User: The target is the helicase ATP-binding domain of mouse WRN, the bifunctional 3'-5' exonuclease/ATP-dependent helicase.

Target sequence: HSVLEERRDNVVVMATGYGKSLCFQYPPVYTGKIGIVISPLISLMEDQVLQLELSNVPACLLGSAQSKNILGDVKLGKYRVIYITPEFCSGNLDLLQQLDSSIGITLIAVDEAHCISEWGHDFRSSFRMLGSLKTALPLVPVIALSATASSSIREDIISCLNLKDPQ

Starting minibinder: SRRNFVGFLNKQIAIAKADLRRLARELAEARRAGDKDREREAYDFYMEVGAVRRMAEEMIRELRQ

Model: All structures and binding changes here are computed predictions, not measurements.

User: The first candidate is A56V, in the binder's second helix, where A56 just grazes target L22. What happens?

Model: Predicted affinity decreases, so the starting design remains the incumbent. The variant has no reliable placement on the target. Valine's branched side chain may crowd this spot or suit the helix less well than alanine.

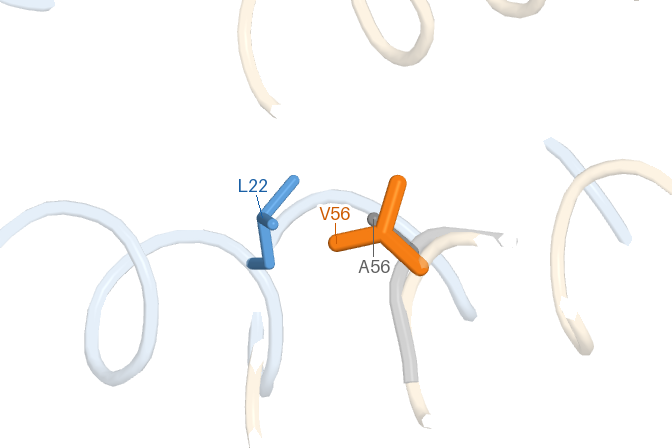
A56V beside target L22, with the old side chain gray, the new one orange and target residues blue. These views use one predicted model apiece and draw its polar contacts as dashes; the text counts only contacts that most of the models share.

User: What about N4L, F5M and E48H? N4 hydrogen-bonds to the backbone of target N56, and F5 lies against target Q25, Y26, V29 and V57. E48 touches target M14 and hydrogen-bonds to A15 and T16.

Model: The combination is predicted to be severely damaging, with no dependable binding geometry. Losing an aromatic ring and hydrogen bonds from both helices could explain it, though the effects cannot be separated.

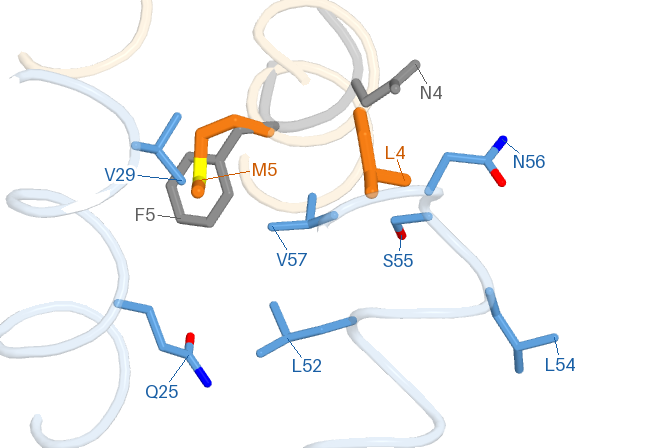
F5M and N4L laid onto the incumbent's pose, near target Q25, V29, N56 and V57.

User: And R2M, N4Q and E62A? R2 hydrogen-bonds to the backbone of target Y30, N4 to that of target N56, and E62 to target Y26.

Model: Predicted affinity falls sharply, and the binder's position becomes uncertain. Methionine and alanine cannot make those side-chain hydrogen bonds, while glutamine may reach too far to replace asparagine.

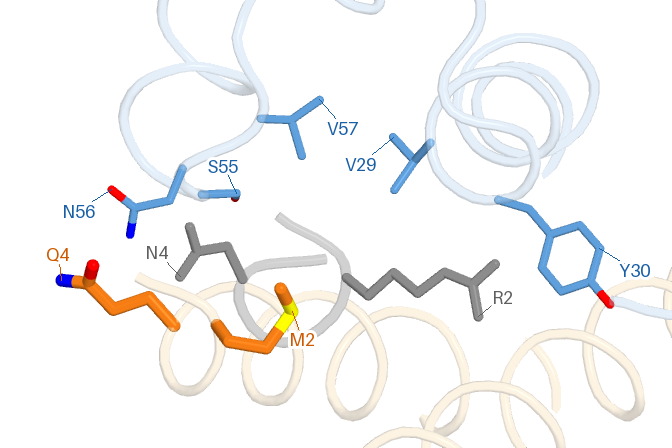
N4Q and R2M with target V29, Y30 and N56.

User: Next come S1E, F8N and I15L. S1 brushes target V29 and P58, F8 sits among target L22, Q25, L52 and S55, and I15 leans on target Y18.

Model: These are predicted to be damaging. No trustworthy complex emerges, but small, polar asparagine probably cannot cover the target's leucines as a phenyl ring does.

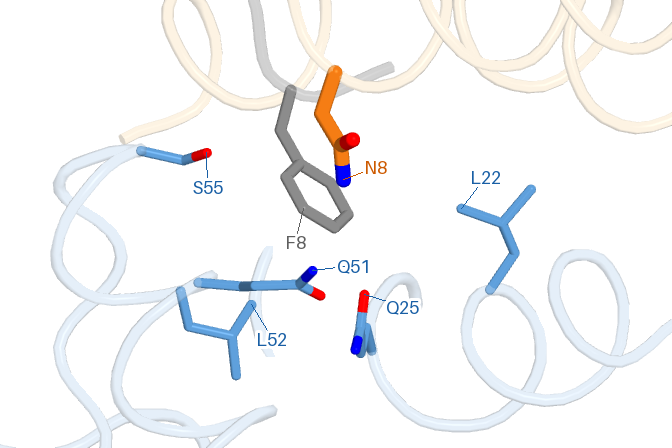
F8N amid target L22, Q25, L52 and S55.

User: What does F8Y do alone, at that same first-helix site between target L22 and L52?

Model: Predicted affinity increases greatly, making this the incumbent. Y8 keeps the ring's contacts, reaches target Q51 and hydrogen-bonds to target Q25. Elsewhere, binder K11 gains a hydrogen bond to target S55, and binder V52 meets target M14. Tyrosine seems to suit a mixed surface, offering its ring to the leucines and its hydroxyl to a polar neighbour.

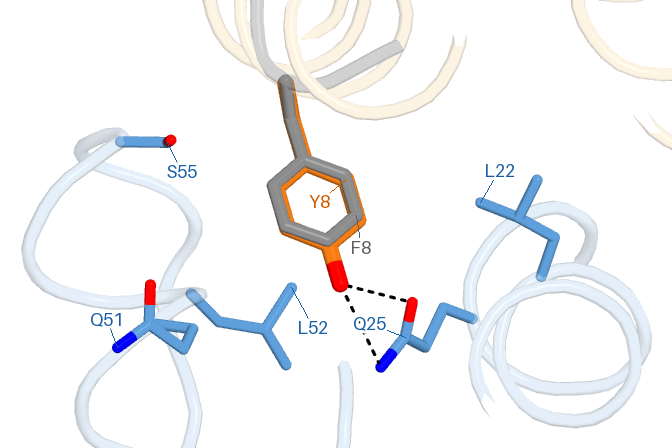
F8Y with target L22, Q25, Q51, L52 and S55.

User: How about G7P, N10E and V52A? G7 and N10 make no lasting contact, while V52 rests against target M14, T16, Y18 and G19.

Model: Predicted affinity decreases. Of those partners, A52 keeps only Y18. Binder R2, F5 and M55 pick up contacts, but R2 and K11 lose their hydrogen bonds and I15 leaves target Y18. Alanine probably underfills the site, and proline may distort the first helix.

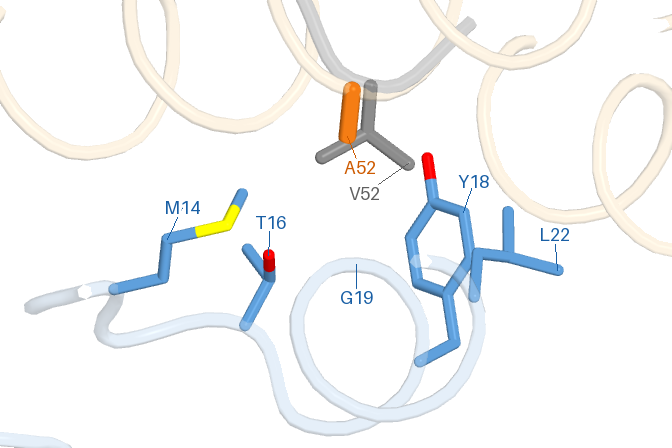
V52A facing target M14, T16, Y18 and G19.

User: And F5I alone, replacing the ring that meets target Q25, Y26, V29 and V57?

Model: This mutation is predicted to be highly damaging and leaves no convincing docked arrangement. Isoleucine is hydrophobic too, so the patch apparently needs the reach or flat shape of phenylalanine.

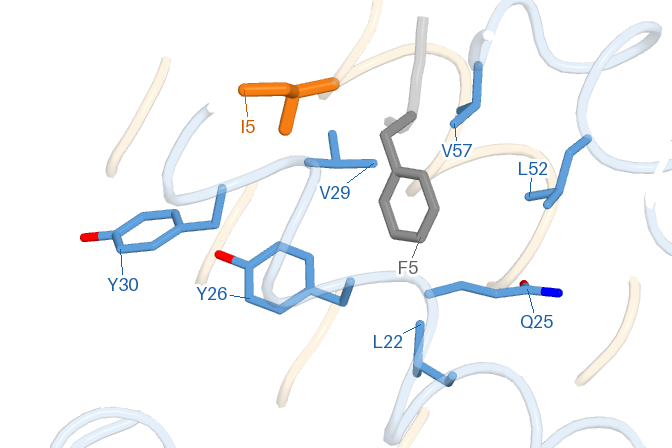
F5I among target Q25, Y26, V29 and V57.

User: Consider R2V, I15W and F45W. The old residues contact target Y30, Y18 and A15, respectively.

Model: Predicted affinity drops steeply, and the new contacts cannot be assigned. Valine gives up arginine's hydrogen bond, and the tryptophans may be too bulky, but any of these could dominate.

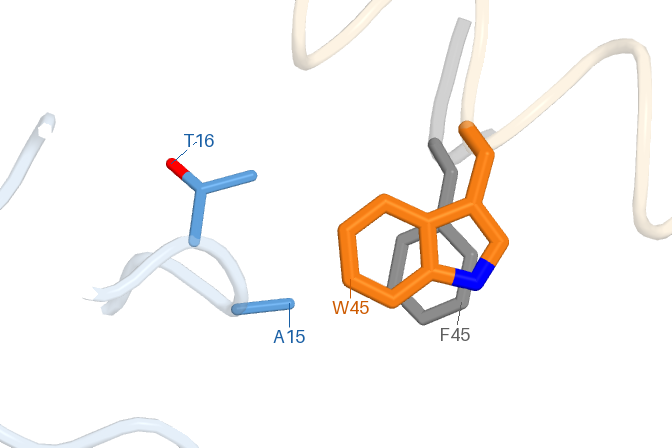
F45W beside target A15 and T16.

User: What about D19W? D19, in the first helix, hydrogen-bonds to target Y18.

Model: It is predicted to be strongly damaging. W19 lies against target Y18 without the hydrogen bond. Binder V49 also reaches Y18, but F45 loses target A15 and V52 loses target M14. Added nonpolar surface seems a poor substitute for a well-placed hydrogen-bond acceptor, and the bulk may shift the second helix.

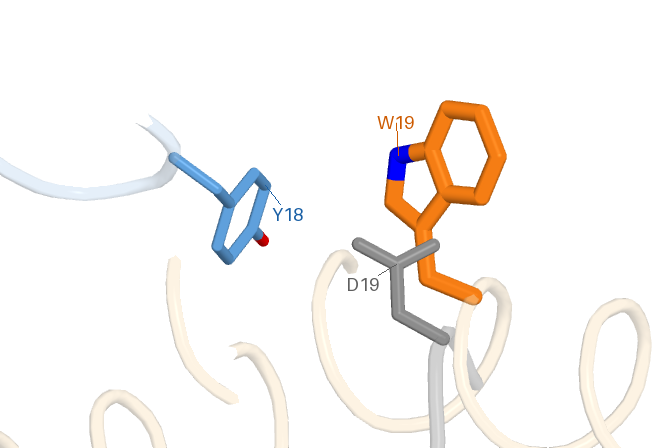
D19W next to target Y18.

User: The next candidate has N4M, Q12N and E58R. N4 bonds to the backbone of target N56, Q12 skims target Y18 and L22, and E58 hardly reaches target H1.

Model: Together they are predicted to be advantageous, and all join Y8 in the incumbent. M4 touches target N56 without the hydrogen bond, N12 settles against target L22, and R58 has no persistent partner. A closer fit at position 12 may help, but the contacts do not clearly explain the gain.

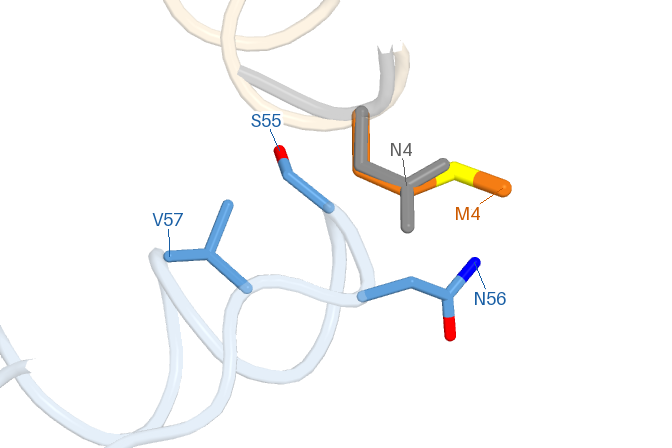
N4M near target S55, N56 and V57.

User: What follows from I15V, M59I and E62R? I15 touches target Y18, M59 spans target L22 and Y26, and E62 hydrogen-bonds to that Y26.

Model: A large decrease in predicted affinity follows, with no well-defined complex. Isoleucine lacks methionine's flexible reach and arginine reverses glutamate's charge, so the fit around target Y26 plausibly suffers.

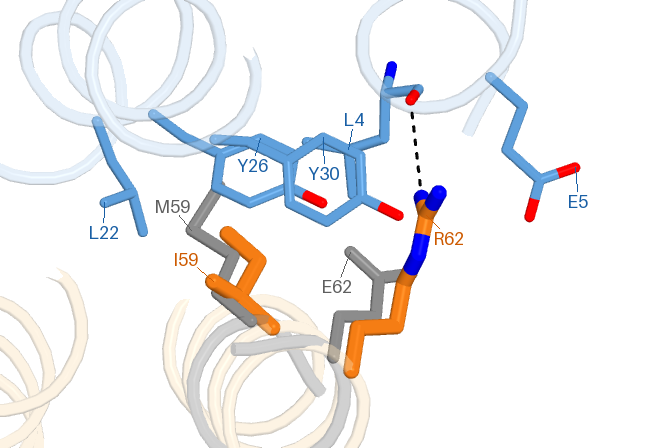
E62R and M59I with target E5, L22, Y26 and Y30.

User: And K11R, N12Q and V52F? K11 hydrogen-bonds to target S55, N12 contacts target L22, and V52 nestles against target M14, T16, Y18 and G19.

Model: This set is predicted to be very damaging, and the binding mode is unresolved. Earlier incumbents accommodate Q12, so suspicion falls more on phenylalanine crowding the target near G19, although R11 may contribute.

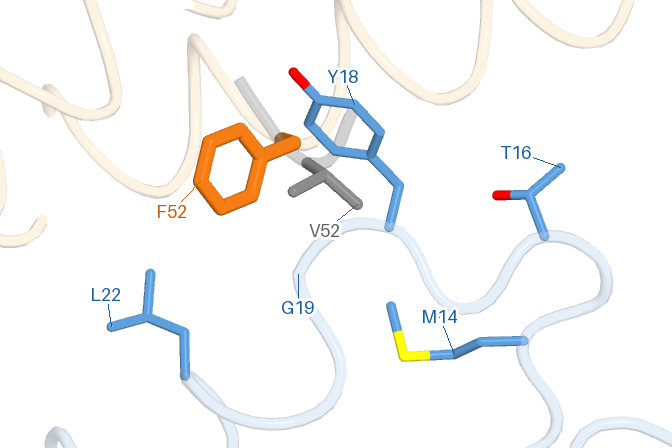
V52F against target M14, T16, Y18 and G19.

User: How do F5L, Y8F and V52A fare? F5 covers the patch around target V29, Y8 hydrogen-bonds to target Q25, and V52 sits by target G19.

Model: Predicted affinity decreases greatly, without a reliable structure to inspect. Each mutation trims an interface side chain, removing a ring, a hydroxyl or methyl groups, and the losses probably add up.

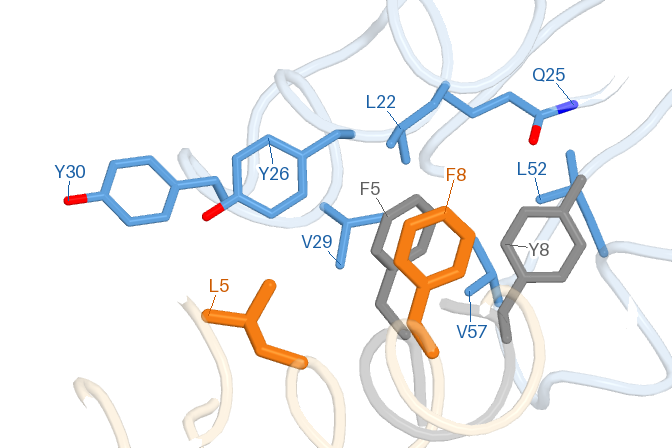
Y8F and F5L with target L22, Q25, Y26, V29 and L52.

User: What about V52N alone, where valine meets target M14, T16, Y18 and G19?

Model: The swap is predicted to be severely damaging, and no credible placement results. Asparagine is close to valine in size, which points to polarity: burying an amide without suitable partners is costly.

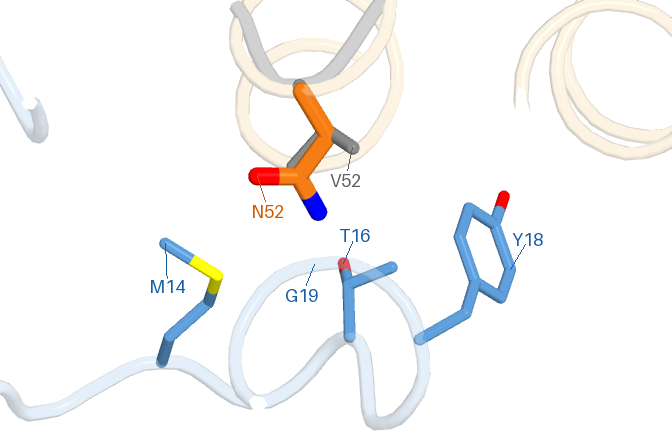
V52N overlaid on the incumbent's pose, with target M14, T16, Y18 and G19.

User: Next are M4N, I15Q and V52I. M4 touches target N56, I15 touches target Y18, and V52 occupies that same site by target G19.

Model: Predicted affinity increases, and this candidate becomes the incumbent. N4 regains its hydrogen bond to the backbone of target N56, Q15 stays against target Y18, and I52 keeps valine's partners. The restored bond or isoleucine's slightly fuller fit could be responsible, but no mutation is isolated.

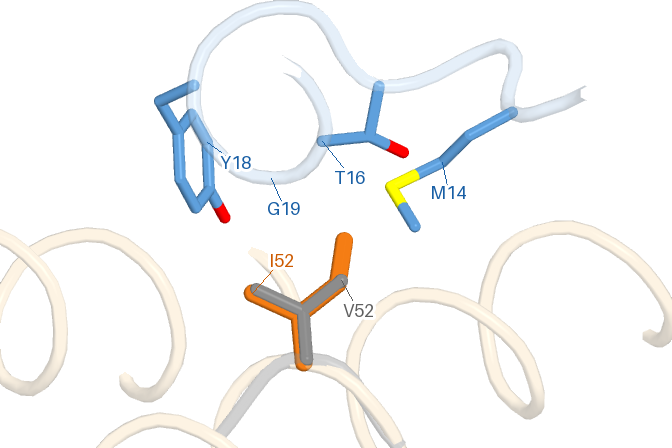
V52I facing target M14, T16, Y18 and G19.

User: What of S1M, R2M and F5Q? S1 lightly contacts target V29, P58 and R80, R2 bonds to the backbone of target Y30, and F5 covers target Q25, Y26, V29 and V57.

Model: They are predicted to be highly damaging, leaving the contacts uncertain. Glutamine probably cannot replace the ring on this largely nonpolar patch, and losing arginine's hydrogen bond may compound that.

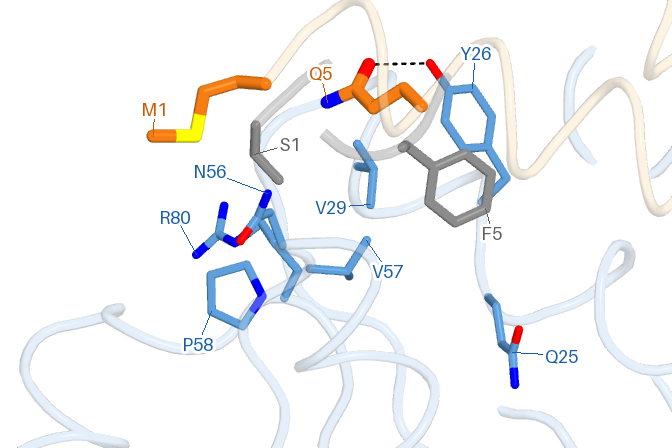
F5Q and S1M near target Y26, V29, V57, P58 and R80.

User: And N4S, F5Y and E48Q? N4 bonds to target N56, F5 lies by target Y26 and V29, and E48 bonds to the backbone of target A15 and T16 and to the T16 side chain.

Model: Predicted affinity falls a long way, and the binder has no clear position. A hydroxyl may find no room at position 5, serine may be too short, and neutral glutamine may hold the target's backbone less well than glutamate. Their shares are unknown.

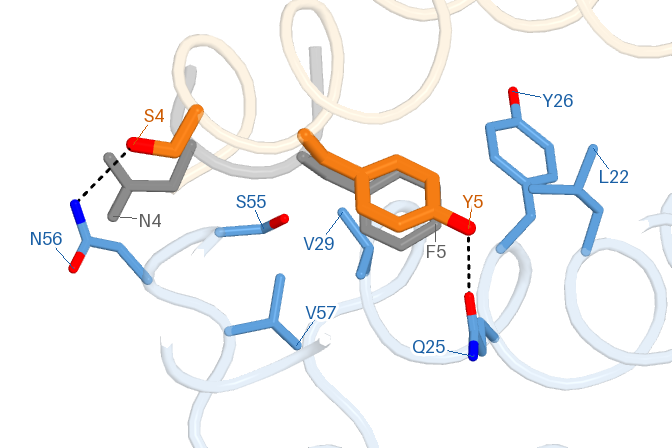
F5Y and N4S with target Q25, Y26, V29, N56 and V57.

User: Which design is best overall?

Model: It is the incumbent carrying F8Y, Q12N, I15Q, V52I and E58R, whose predicted affinity is far above that of the start.

Final sequence: SRRNFVGYLNKNIAQAKADLRRLARELAEARRAGDKDREREAYDFYMEVGAIRRMAERMIRELRQ

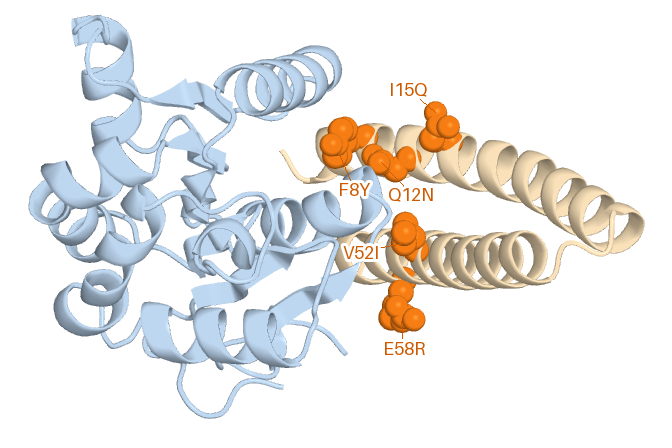
The whole final complex, with the target pale blue, the binder pale orange and side chains that differ from the start as orange spheres.

User: What does this target want from a binder?

Model: On the binder's first helix, the predictions favor phenylalanine at position 5, against target Y26, V29 and V57, and tyrosine at 8, covering target L22 and L52 while hydrogen-bonding to Q25. At 19 they prefer aspartate, bonded to target Y18, over tryptophan. On the second helix, position 52 appears to need a medium-sized hydrophobic side chain, valine or isoleucine, beside target Y18 and G19.

Support for other positions is less direct because they change only in groups. It favors keeping the hydrogen bonds from binder R2, E48 and E62 to target Y30, T16 and Y26, respectively, and binder M59 across target L22 and Y26. Position 4 accommodates asparagine or methionine, and 15 isoleucine or glutamine.

The predictions argue against replacing binder F5, stripping the ring or hydroxyl from Y8, putting valine at 56, or making position 52 tiny, polar or aromatic.